# Mutating a minibinder against the type II restriction enzyme BstVI

The target was BstVI from Geobacillus stearothermophilus.

Target sequence: MNKQASGKDTGNRGAVTGGKQMDGFADMLTNLLSKVGISNHEVFTSEKPHLPGYFRATKKWDFLVVKTNDRGEKYLLAAVELKSHVGPSFGNNLNNRVEESLGSATDIWIAFREKAFKNSRAPWLGYLMLLEDCPQSTKPVKVDEPHFEVFPEFKNASYAKRYELFCRKIVLERKYTSSCLLMSDKQGGLQGIYKEPANDLKIYPFLYSLLTHVATEAALISSS

Starting binder sequence: MSEDERDRFVRRIAGMSDEALRDEYARASDAFYRSDDVSPEEAEEFQALKDELLDRLREELRR

The predicted pose of the binder on its target:
């Protein structure tokens, strides 16, 4: 979002709060990875966040792990999307998130298969969504189905349920290795308090999956 | 896989050294995401490898 001359503290508070939460997650991930052999200089969040794509030249990722061995060879270990979604507009922005996520996963997997990452094995791809917990994201939402019925799970599904289904389905379809859905209201978010609405999309399994993969690959890189 | 085949696989990987298990996980993970088509057996074996590595990681982190 571009800054405006009148876009003082009030206009930027919501964005700053949302960005601060994602910075907190990125800091936590960096700290955890340091315990399994990843130095802070091998993690990229704001500086050098780009990976090559197949359909486009580059894409910025929110969190990258690129390990370099003692011969200077680089290995892509993980790429993670750290996204938040705060109202009031949930419908159009959810569709944009879905298209963006599927496009990014398709692009990086084809780039991988086309050898963009040299000697790297398949990277661990993560998707973490922090969704605002409010009446608008949790109430039933009707679907438009004028020609064909939608899949039953979408009928009257709230935006929260739709994000749950999306986060689950991108893992089932092997677009991402793991995904996590967190929800917080504005007050809880300021205090770092989150709900985990789906048992298969919780933060600890997400973190352990990342750590397991990165620890394993880092050890193999170090011993080769 | 049958229940007996699954039990045999789980016992085999539980007996692997950390190094052997890492090698097996890395190969299985790479194959799983390179493939257009994944058999139920391949998916089950990959899941079992992930579970064993996670168990070992949890033990290390308790330290």
């Amino acid at each position: 979002m571009n800054k405006q001359a009148s876009g003082k503290d009030t206009g930027n508070r919501g964005a700053v709060t949302g960005g601060k939460q994602m910075d907190g997650f990125a800091d936590m991930l960096t700290n955890l990875l340091s315990k399994v052999g990843i130095s802070n200089h091998e993690v990229f969040t704001s500086e050098k966040p780009h990976l090559p794509g197949y359909f486009r030249a580059t894409k910025k990722w929110d969190f990258l792990v690129v390990k370099t061995n003692d011969r200077g060879e680089k290995y892509l270990l993980a790429a993670v999307e750290l996204k938040s979604h705060v109202g009031p507009s949930f419908g159009n922005n959810l569709n944009n998130r879905v298209e963006e996520s599927l496009g990014s996963a398709t692009d990086i997997w084809i780039a991988f298969r086309e050898k963009a990452f040299k000697n790297s094995r398949a990277p661990w791809l993560g998707y973490l969504m922090l969704l605002e917990d409010c009446p608008q994201s949790t109430k039933p939402v009707k679907v438009d189905e004028p020609h064909f019925e939608v899949f039953p799970e979408f009928k009257n599904a709230s935006y929260a349920k739709r994000y749950e289904l999306f986060c689950r389905k991108i893992v089932l379809e092997r677009k991402y290795t793991s995904s996590c859905l967190l929800m917080s209201d504005k007050q809880g978010g300021l205090q770092g308090i989150y709900k985990e609405p789906a048992n298969d999309l919780k933060i600890y399994p997400f973190l352990y999956s990342l750590l397991t993969h990165v620890a394993t690959e880092a050890a193999l890189i170090s011993s080769s | 896989m049958s229940e007996d085949e699954r039990d045999r696989f789980v016992r085999r990987i539980a007996g692997m050294s950390d190094e052997a298990l890492r090698d097996e996980y890395a190969r299985a993970s790479d194959a799983f995401y390179r493939s257009d088509d994944v058999s139920p057996e391949e998916a089950e074996e990959f899941q079992a490898l992930k579970d064993e590595l996670l168990d070992r990681l949890r033990e290390e982190l308790r330290r």

All structures and outcomes here were predicted by computer rather than measured, and real binding may differ.

## F32W, R34F, V38E and L54H

With F32W, R34F, V38E and L54H in place, the binder was predicted to bind far worse. In the starting binder, F32 and V38 had rested against target R174, R34 against target F112, and L54 against target Y208. The candidate could not be placed reliably on the target, and no single mutation could be blamed.

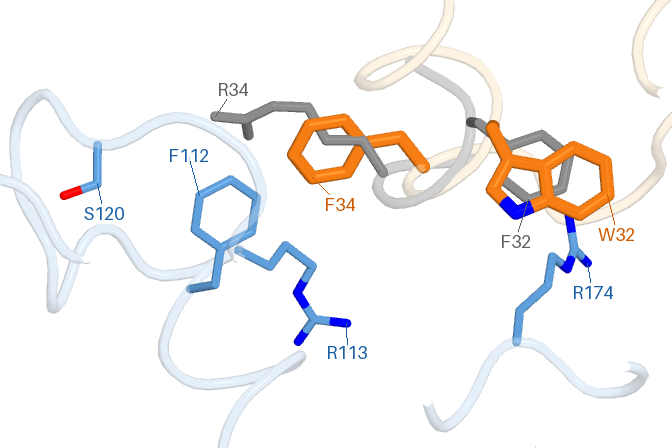
R34F and F32W are shown with target F112, R113, S120 and R174, with old side chains gray, new ones orange and target residues blue. Dashes in these pictures mark polar contacts in a single prediction; a bond that most other predictions lack is treated as absent in the text.

## D36F

D36F gave a candidate probably indistinguishable from the starting design in predicted affinity, and it was not kept. Both aspartate and phenylalanine at this loop position made a backbone hydrogen bond to target R174, which may explain why such different side chains served equally well.

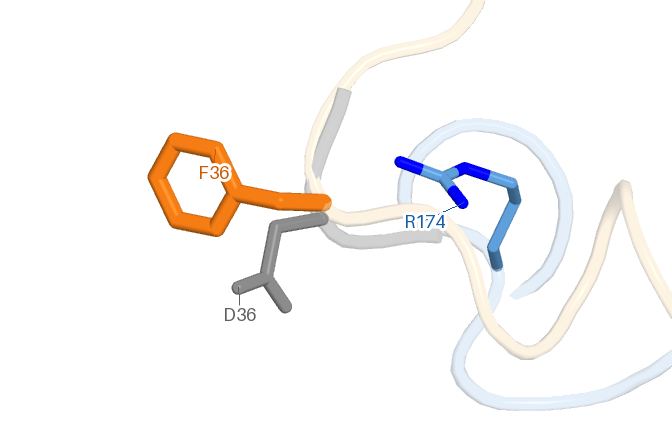
D36F is shown beside target R174.

## Y33Q

The computed consequence of Y33Q for complex formation was a large loss. On binder helix 2, Y33 had lain against target W109, R174 and T177 and made a backbone hydrogen bond to target R113. Glutamine touched only target W109 and A122. New contacts elsewhere, including a salt bridge from binder D30 to target R121, apparently could not make up for the broad aromatic ring, and tyrosine stayed.

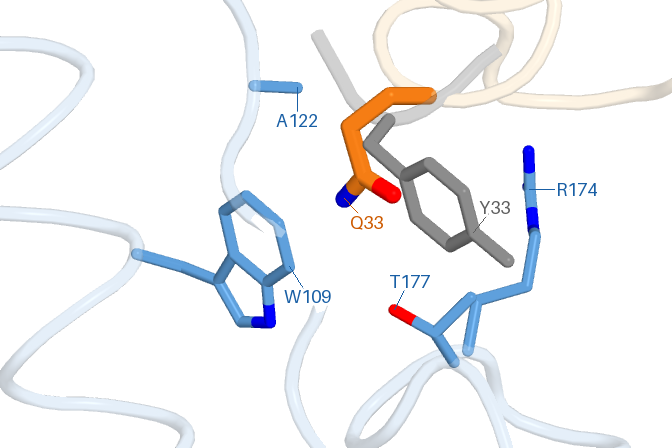
Y33Q is shown among target W109, A122, R174 and T177.

## Y25T, D30L, F32Q and R58V

Carrying Y25T, D30L, F32Q and R58V, the binder was expected to bind far worse. The original residues had contacted target H213, R121, R174 and Y208, respectively. The candidate gave up aromatic rings and charges together and had no dependable bound arrangement, so the causes could not be separated.

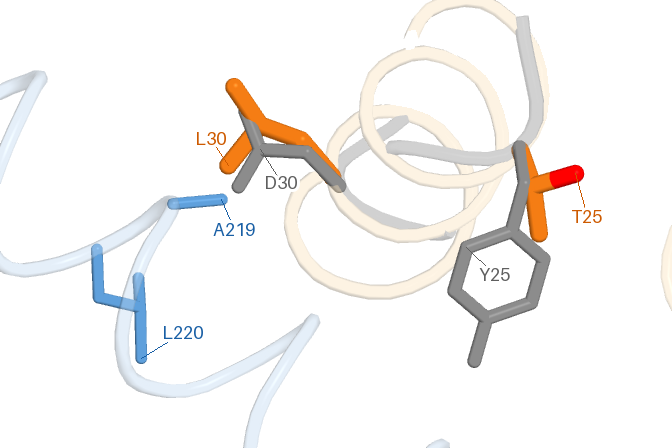
D30L and Y25T are shown near target A219 and L220, with the old binder laid onto the new pose.

## S29N

S29N was modelled as probably slightly tighter than the starting design. Serine, on helix 2, had only grazed target A122 and H213, whereas the longer asparagine formed a hydrogen bond to the backbone of A122. That reach may explain the small gain, although binder Y33 lost its backbone bond to target R113. This candidate became the best design so far.

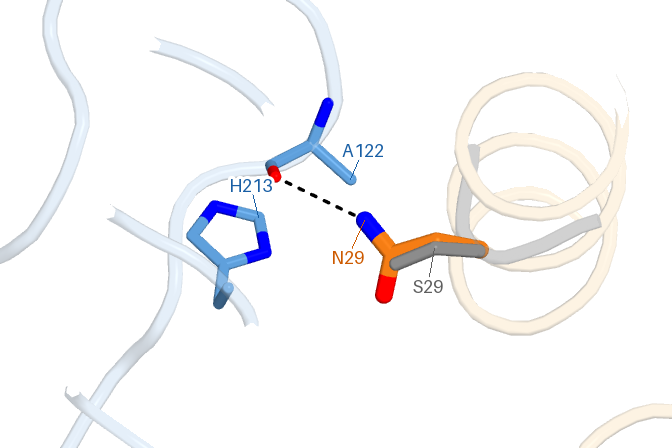
S29N is shown with target A122 and H213.

## Y33F

For Y33F, the predicted effect on complex formation was a loss. Like tyrosine, phenylalanine lay against target W109, A122, R174 and T177, although binder V38 lost contact with target R174. The hydroxyl group seemed to matter in a way that the ring's own contacts did not explain, and tyrosine was retained.

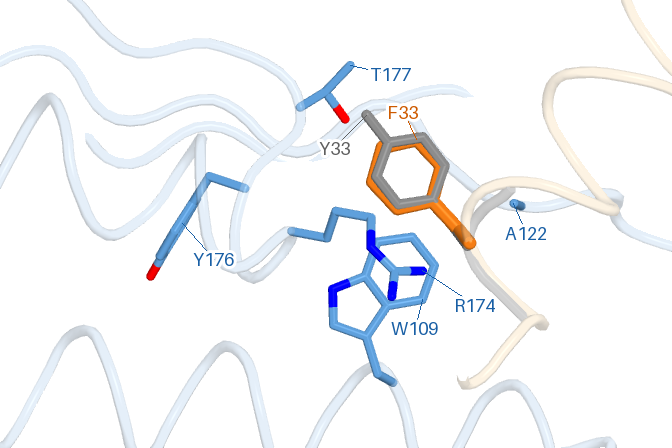
Y33F is shown among target W109, A122, R174, Y176 and T177.

## L54I

With L54I on helix 3, the binder was predicted to bind about as well as before. Leucine had touched target Y208, and isoleucine, which branches nearer the backbone, also touched target T212. Elsewhere, binder Y33 regained its backbone bond to target R113 but left target A122, and binder R22 left target L220. These shifts may have cancelled out, and the mutation was set aside.

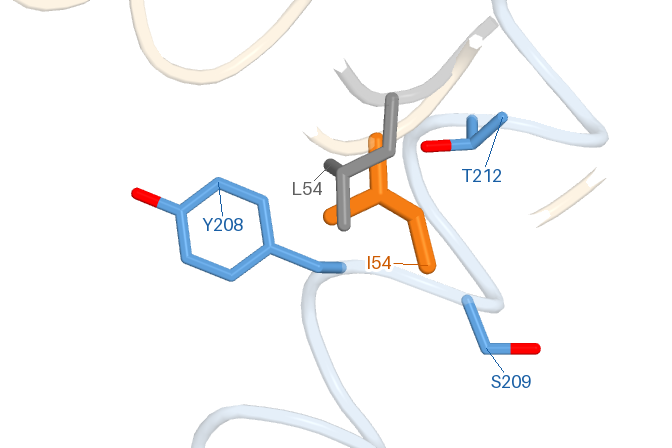
L54I is shown with target Y208, S209 and T212.

## R58K

R58K probably made predicted binding slightly tighter. In the best design so far, this helix 3 arginine only brushed target Y208, whereas lysine settled against it. The positive charge was preserved, so a better fit against the aromatic side chain was the likelier cause. R58K was carried forward with S29N.

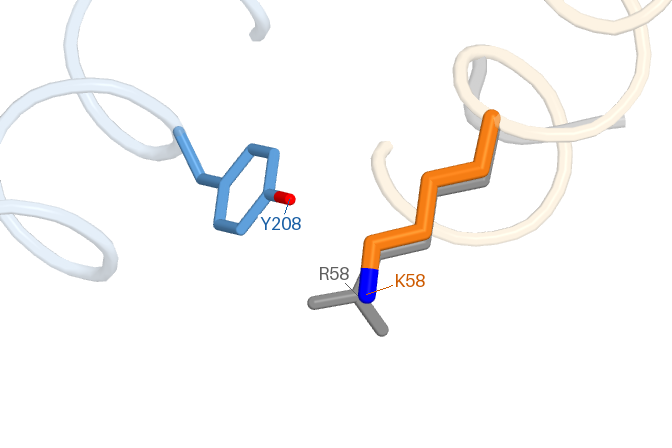
R58K is shown beside target Y208.

## L54I alongside K58

Tried with K58 present, L54I made no appreciable difference to computed complex formation. Isoleucine again added target T212 to its contact with Y208, while binder L57 met target T212 and binder D30 met target R121. Added contact did not translate into a better prediction, and the candidate was not kept.

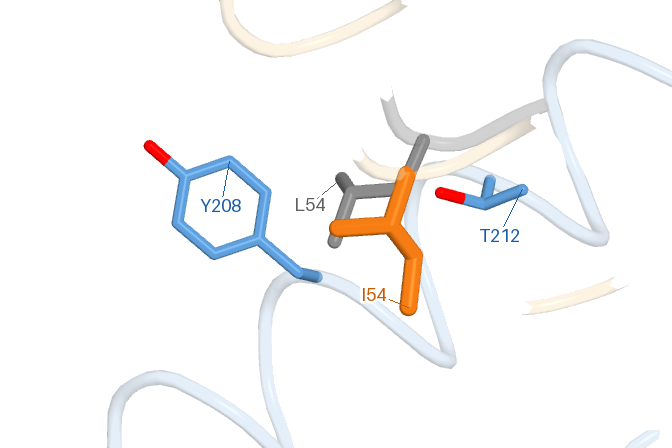
L54I is shown with target Y208 and T212.

## R12E, D23E, V38P and L54I

With R12E, D23E, V38P and L54I together, the binder was predicted to bind better, and this became the best design so far. Before and after, position 12 on helix 1 had no lasting target contact, and position 23 on helix 2 only skimmed target L220. In the loop, proline took over valine's contact with target R174, and I54 again reached target T212.

Because L54I alone had been neutral, the gain presumably required at least one of the other mutations. Proline may have stiffened the loop, and added negative charge may have suited a site rich in arginine. Binder R34 also no longer sat near the like charge of target K115. None of these explanations was tested separately.

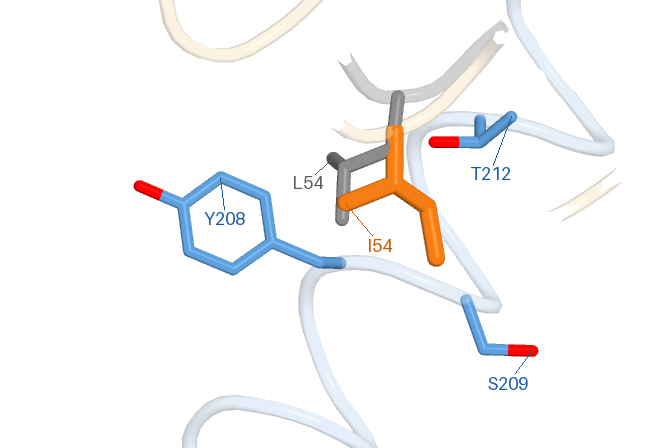
L54I is shown near target Y208, S209 and T212.

## Y25L

Y25L was modelled as probably looser than the best design so far and was dropped. Tyrosine, on helix 2, had hydrogen-bonded to target H213 and pressed against both H213 and T216. Leucine kept only T216, suggesting that a hydrophobic side chain alone could not replace the ring and hydroxyl beside the histidine. Binder L53 also lost contact with target T212.

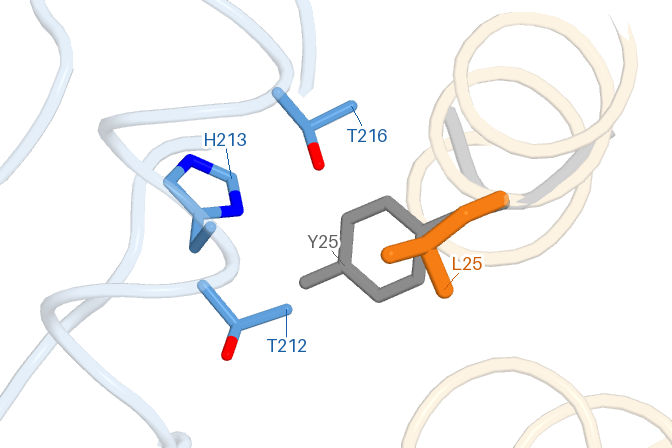
Y25L is shown with target T212, H213 and T216.

## L53V

The expected consequence of L53V for complex formation was little or no change. The smaller valine preserved leucine's contact from helix 3 to target T212, which may explain the tolerance. Binder N29 lost its bond to target A122 without evident cost. Leucine was retained.

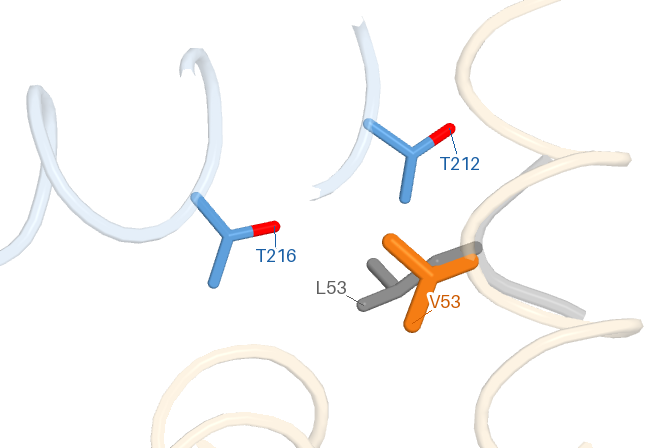
L53V is shown with target T212 and T216.

## A26V, N29V, D30I and L53K

With A26V, N29V, D30I and L53K in place, the binder was predicted to bind far worse, and its position on the target became uncertain. Binder A26 and D30 had fitted against target R121, binder N29 and D30 had bonded to the backbone of target A122, and binder L53 had touched target T212. Valine and isoleucine side chains cannot form hydrogen bonds, and lysine brought charge to a packing position. Any of these changes could have contributed, and none was kept.

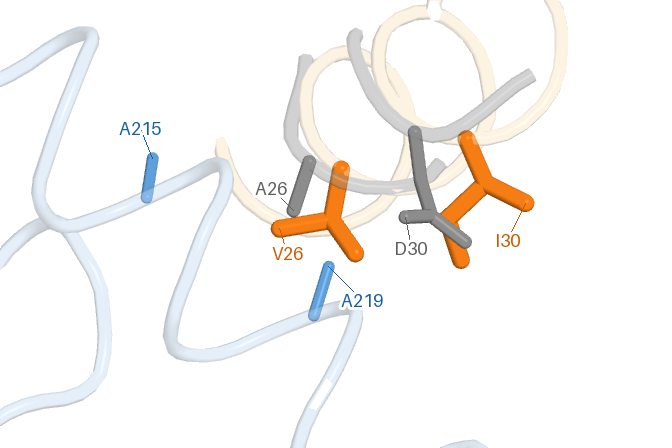
A26V and D30I are shown near target A215 and A219, with the old binder laid onto the new pose.

## D4E, A20E, N29D and F32Y

The candidate with D4E, A20E, N29D and F32Y was probably indistinguishable in computed affinity from the best design so far, and was not adopted. Binder positions 4 and 20 made no persistent target contact. D29 lacked asparagine's donor group and lost the bond to target A122, while Y32 preserved phenylalanine's packing and backbone bond with target R174. Binder K50 gained a hydrogen bond to target S209, so opposing effects may have been hidden.

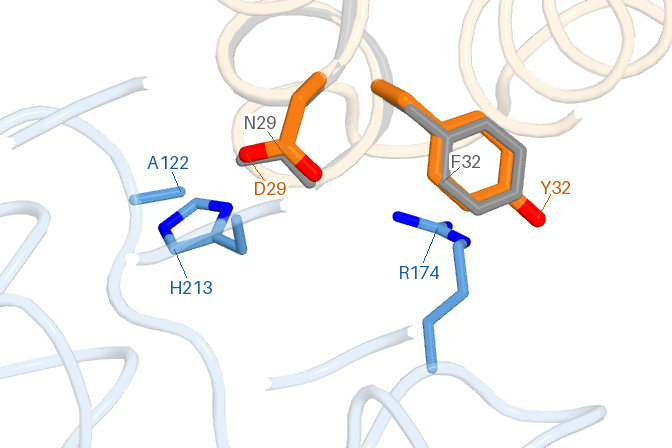
F32Y and N29D are shown with target A122, R174 and H213.

## L57I

L57I left predicted complex formation about the same. On helix 3, leucine had touched target L211 and T212, but isoleucine kept only T212. Among other shifts, binder I54 left target Y208 and binder L53 reached target T216. This patch seemed to tolerate modest repacking, and leucine stayed.

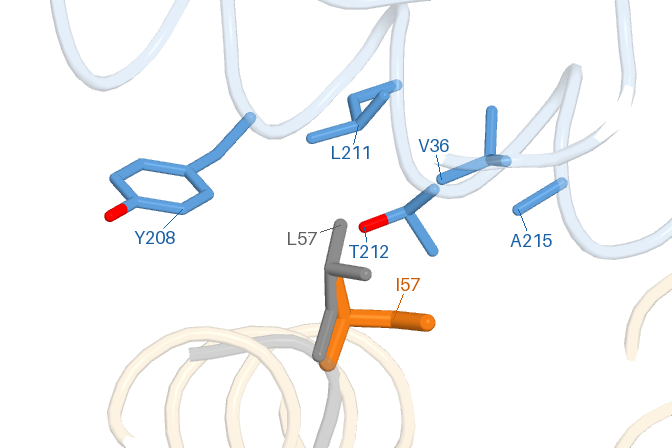
L57I is shown among target V36, Y208, L211, T212 and A215.

## F46Y

With F46Y, the binder was expected to bind about equally well. Phenylalanine on helix 3 had made no consistent target contact, and tyrosine only grazed target T177, probably too lightly to matter. Binder K50 gained a bond to target S209 as binder N29 lost its bond to target A122. The mutation was not carried forward.

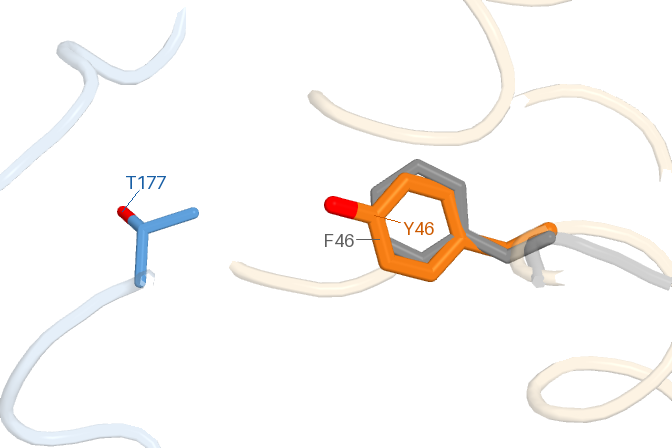
F46Y is shown beside target T177.

## F32V

F32V was predicted to be probably looser than the best design so far and was discarded. Valine kept the backbone hydrogen bond from helix 2 to target R174 but lost phenylalanine's packing against it. Aromatic rings interact favorably with arginine, so the missing ring was a plausible cause. New backbone bonds from binder Y33 and R34 to target R113 apparently did not compensate.

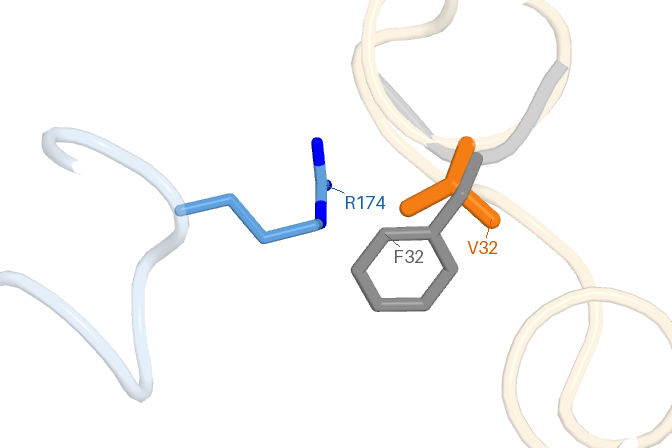
F32V is shown beside target R174.

## L21V, Y25F, Y33F and S35A

The modelled result of L21V, Y25F, Y33F and S35A for complex formation was a loss. Binder position 21 had no stable target contact either way, A35 kept the loop's backbone bond to target R174, and F33 kept tyrosine's packing. F25 held target T216 but lost both its bond and its packing with target H213. The earlier single mutations made the missing hydroxyls likely suspects, although this candidate isolated neither.

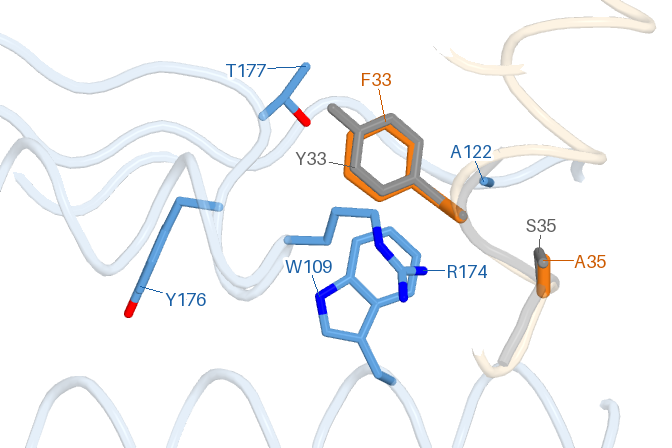
Y33F and S35A are shown with target W109, A122, R174, Y176 and T177.

## The final design: R12E, D23E, S29N, V38P, L54I and R58K

The best design overall carried these six mutations. It was predicted to bind far better than the starting design, with a confidently modelled interface.

Final binder sequence: MSEDERDRFVREIAGMSDEALREEYARANDAFYRSDDPSPEEAEEFQALKDELIDRLKEELRR

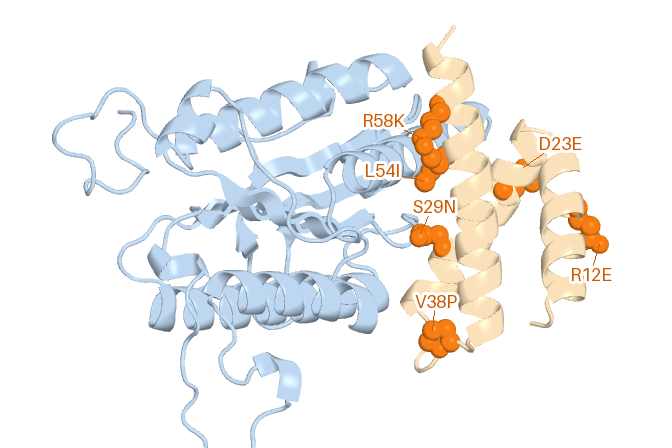
The whole final complex is shown with the target pale blue, the binder pale orange and side chains that differ from the start as orange spheres.

## What the target wanted from a binder

The predictions favored aromatic side chains on binder helix 2: tyrosine at 25 against target H213 and T216, phenylalanine or perhaps tyrosine at 32 against target R174, and tyrosine at 33 against target W109, R174 and T177. Polar binder residues N29 and D30 bonded to the backbone of target A122, although the bond from N29 was often lost without a clear penalty.

The binder loop held target R174 largely through backbone bonds, tolerating phenylalanine at 36 and carrying proline at 38. On helix 3, aliphatic residues at 53, 54 and 57 suited target Y208, L211 and T212, and lysine was slightly favored over arginine at 58. The predictions argued against removing the rings at 25, 32 or 33, removing the hydroxyl at 33, or changing the chemistry of several interface residues at once.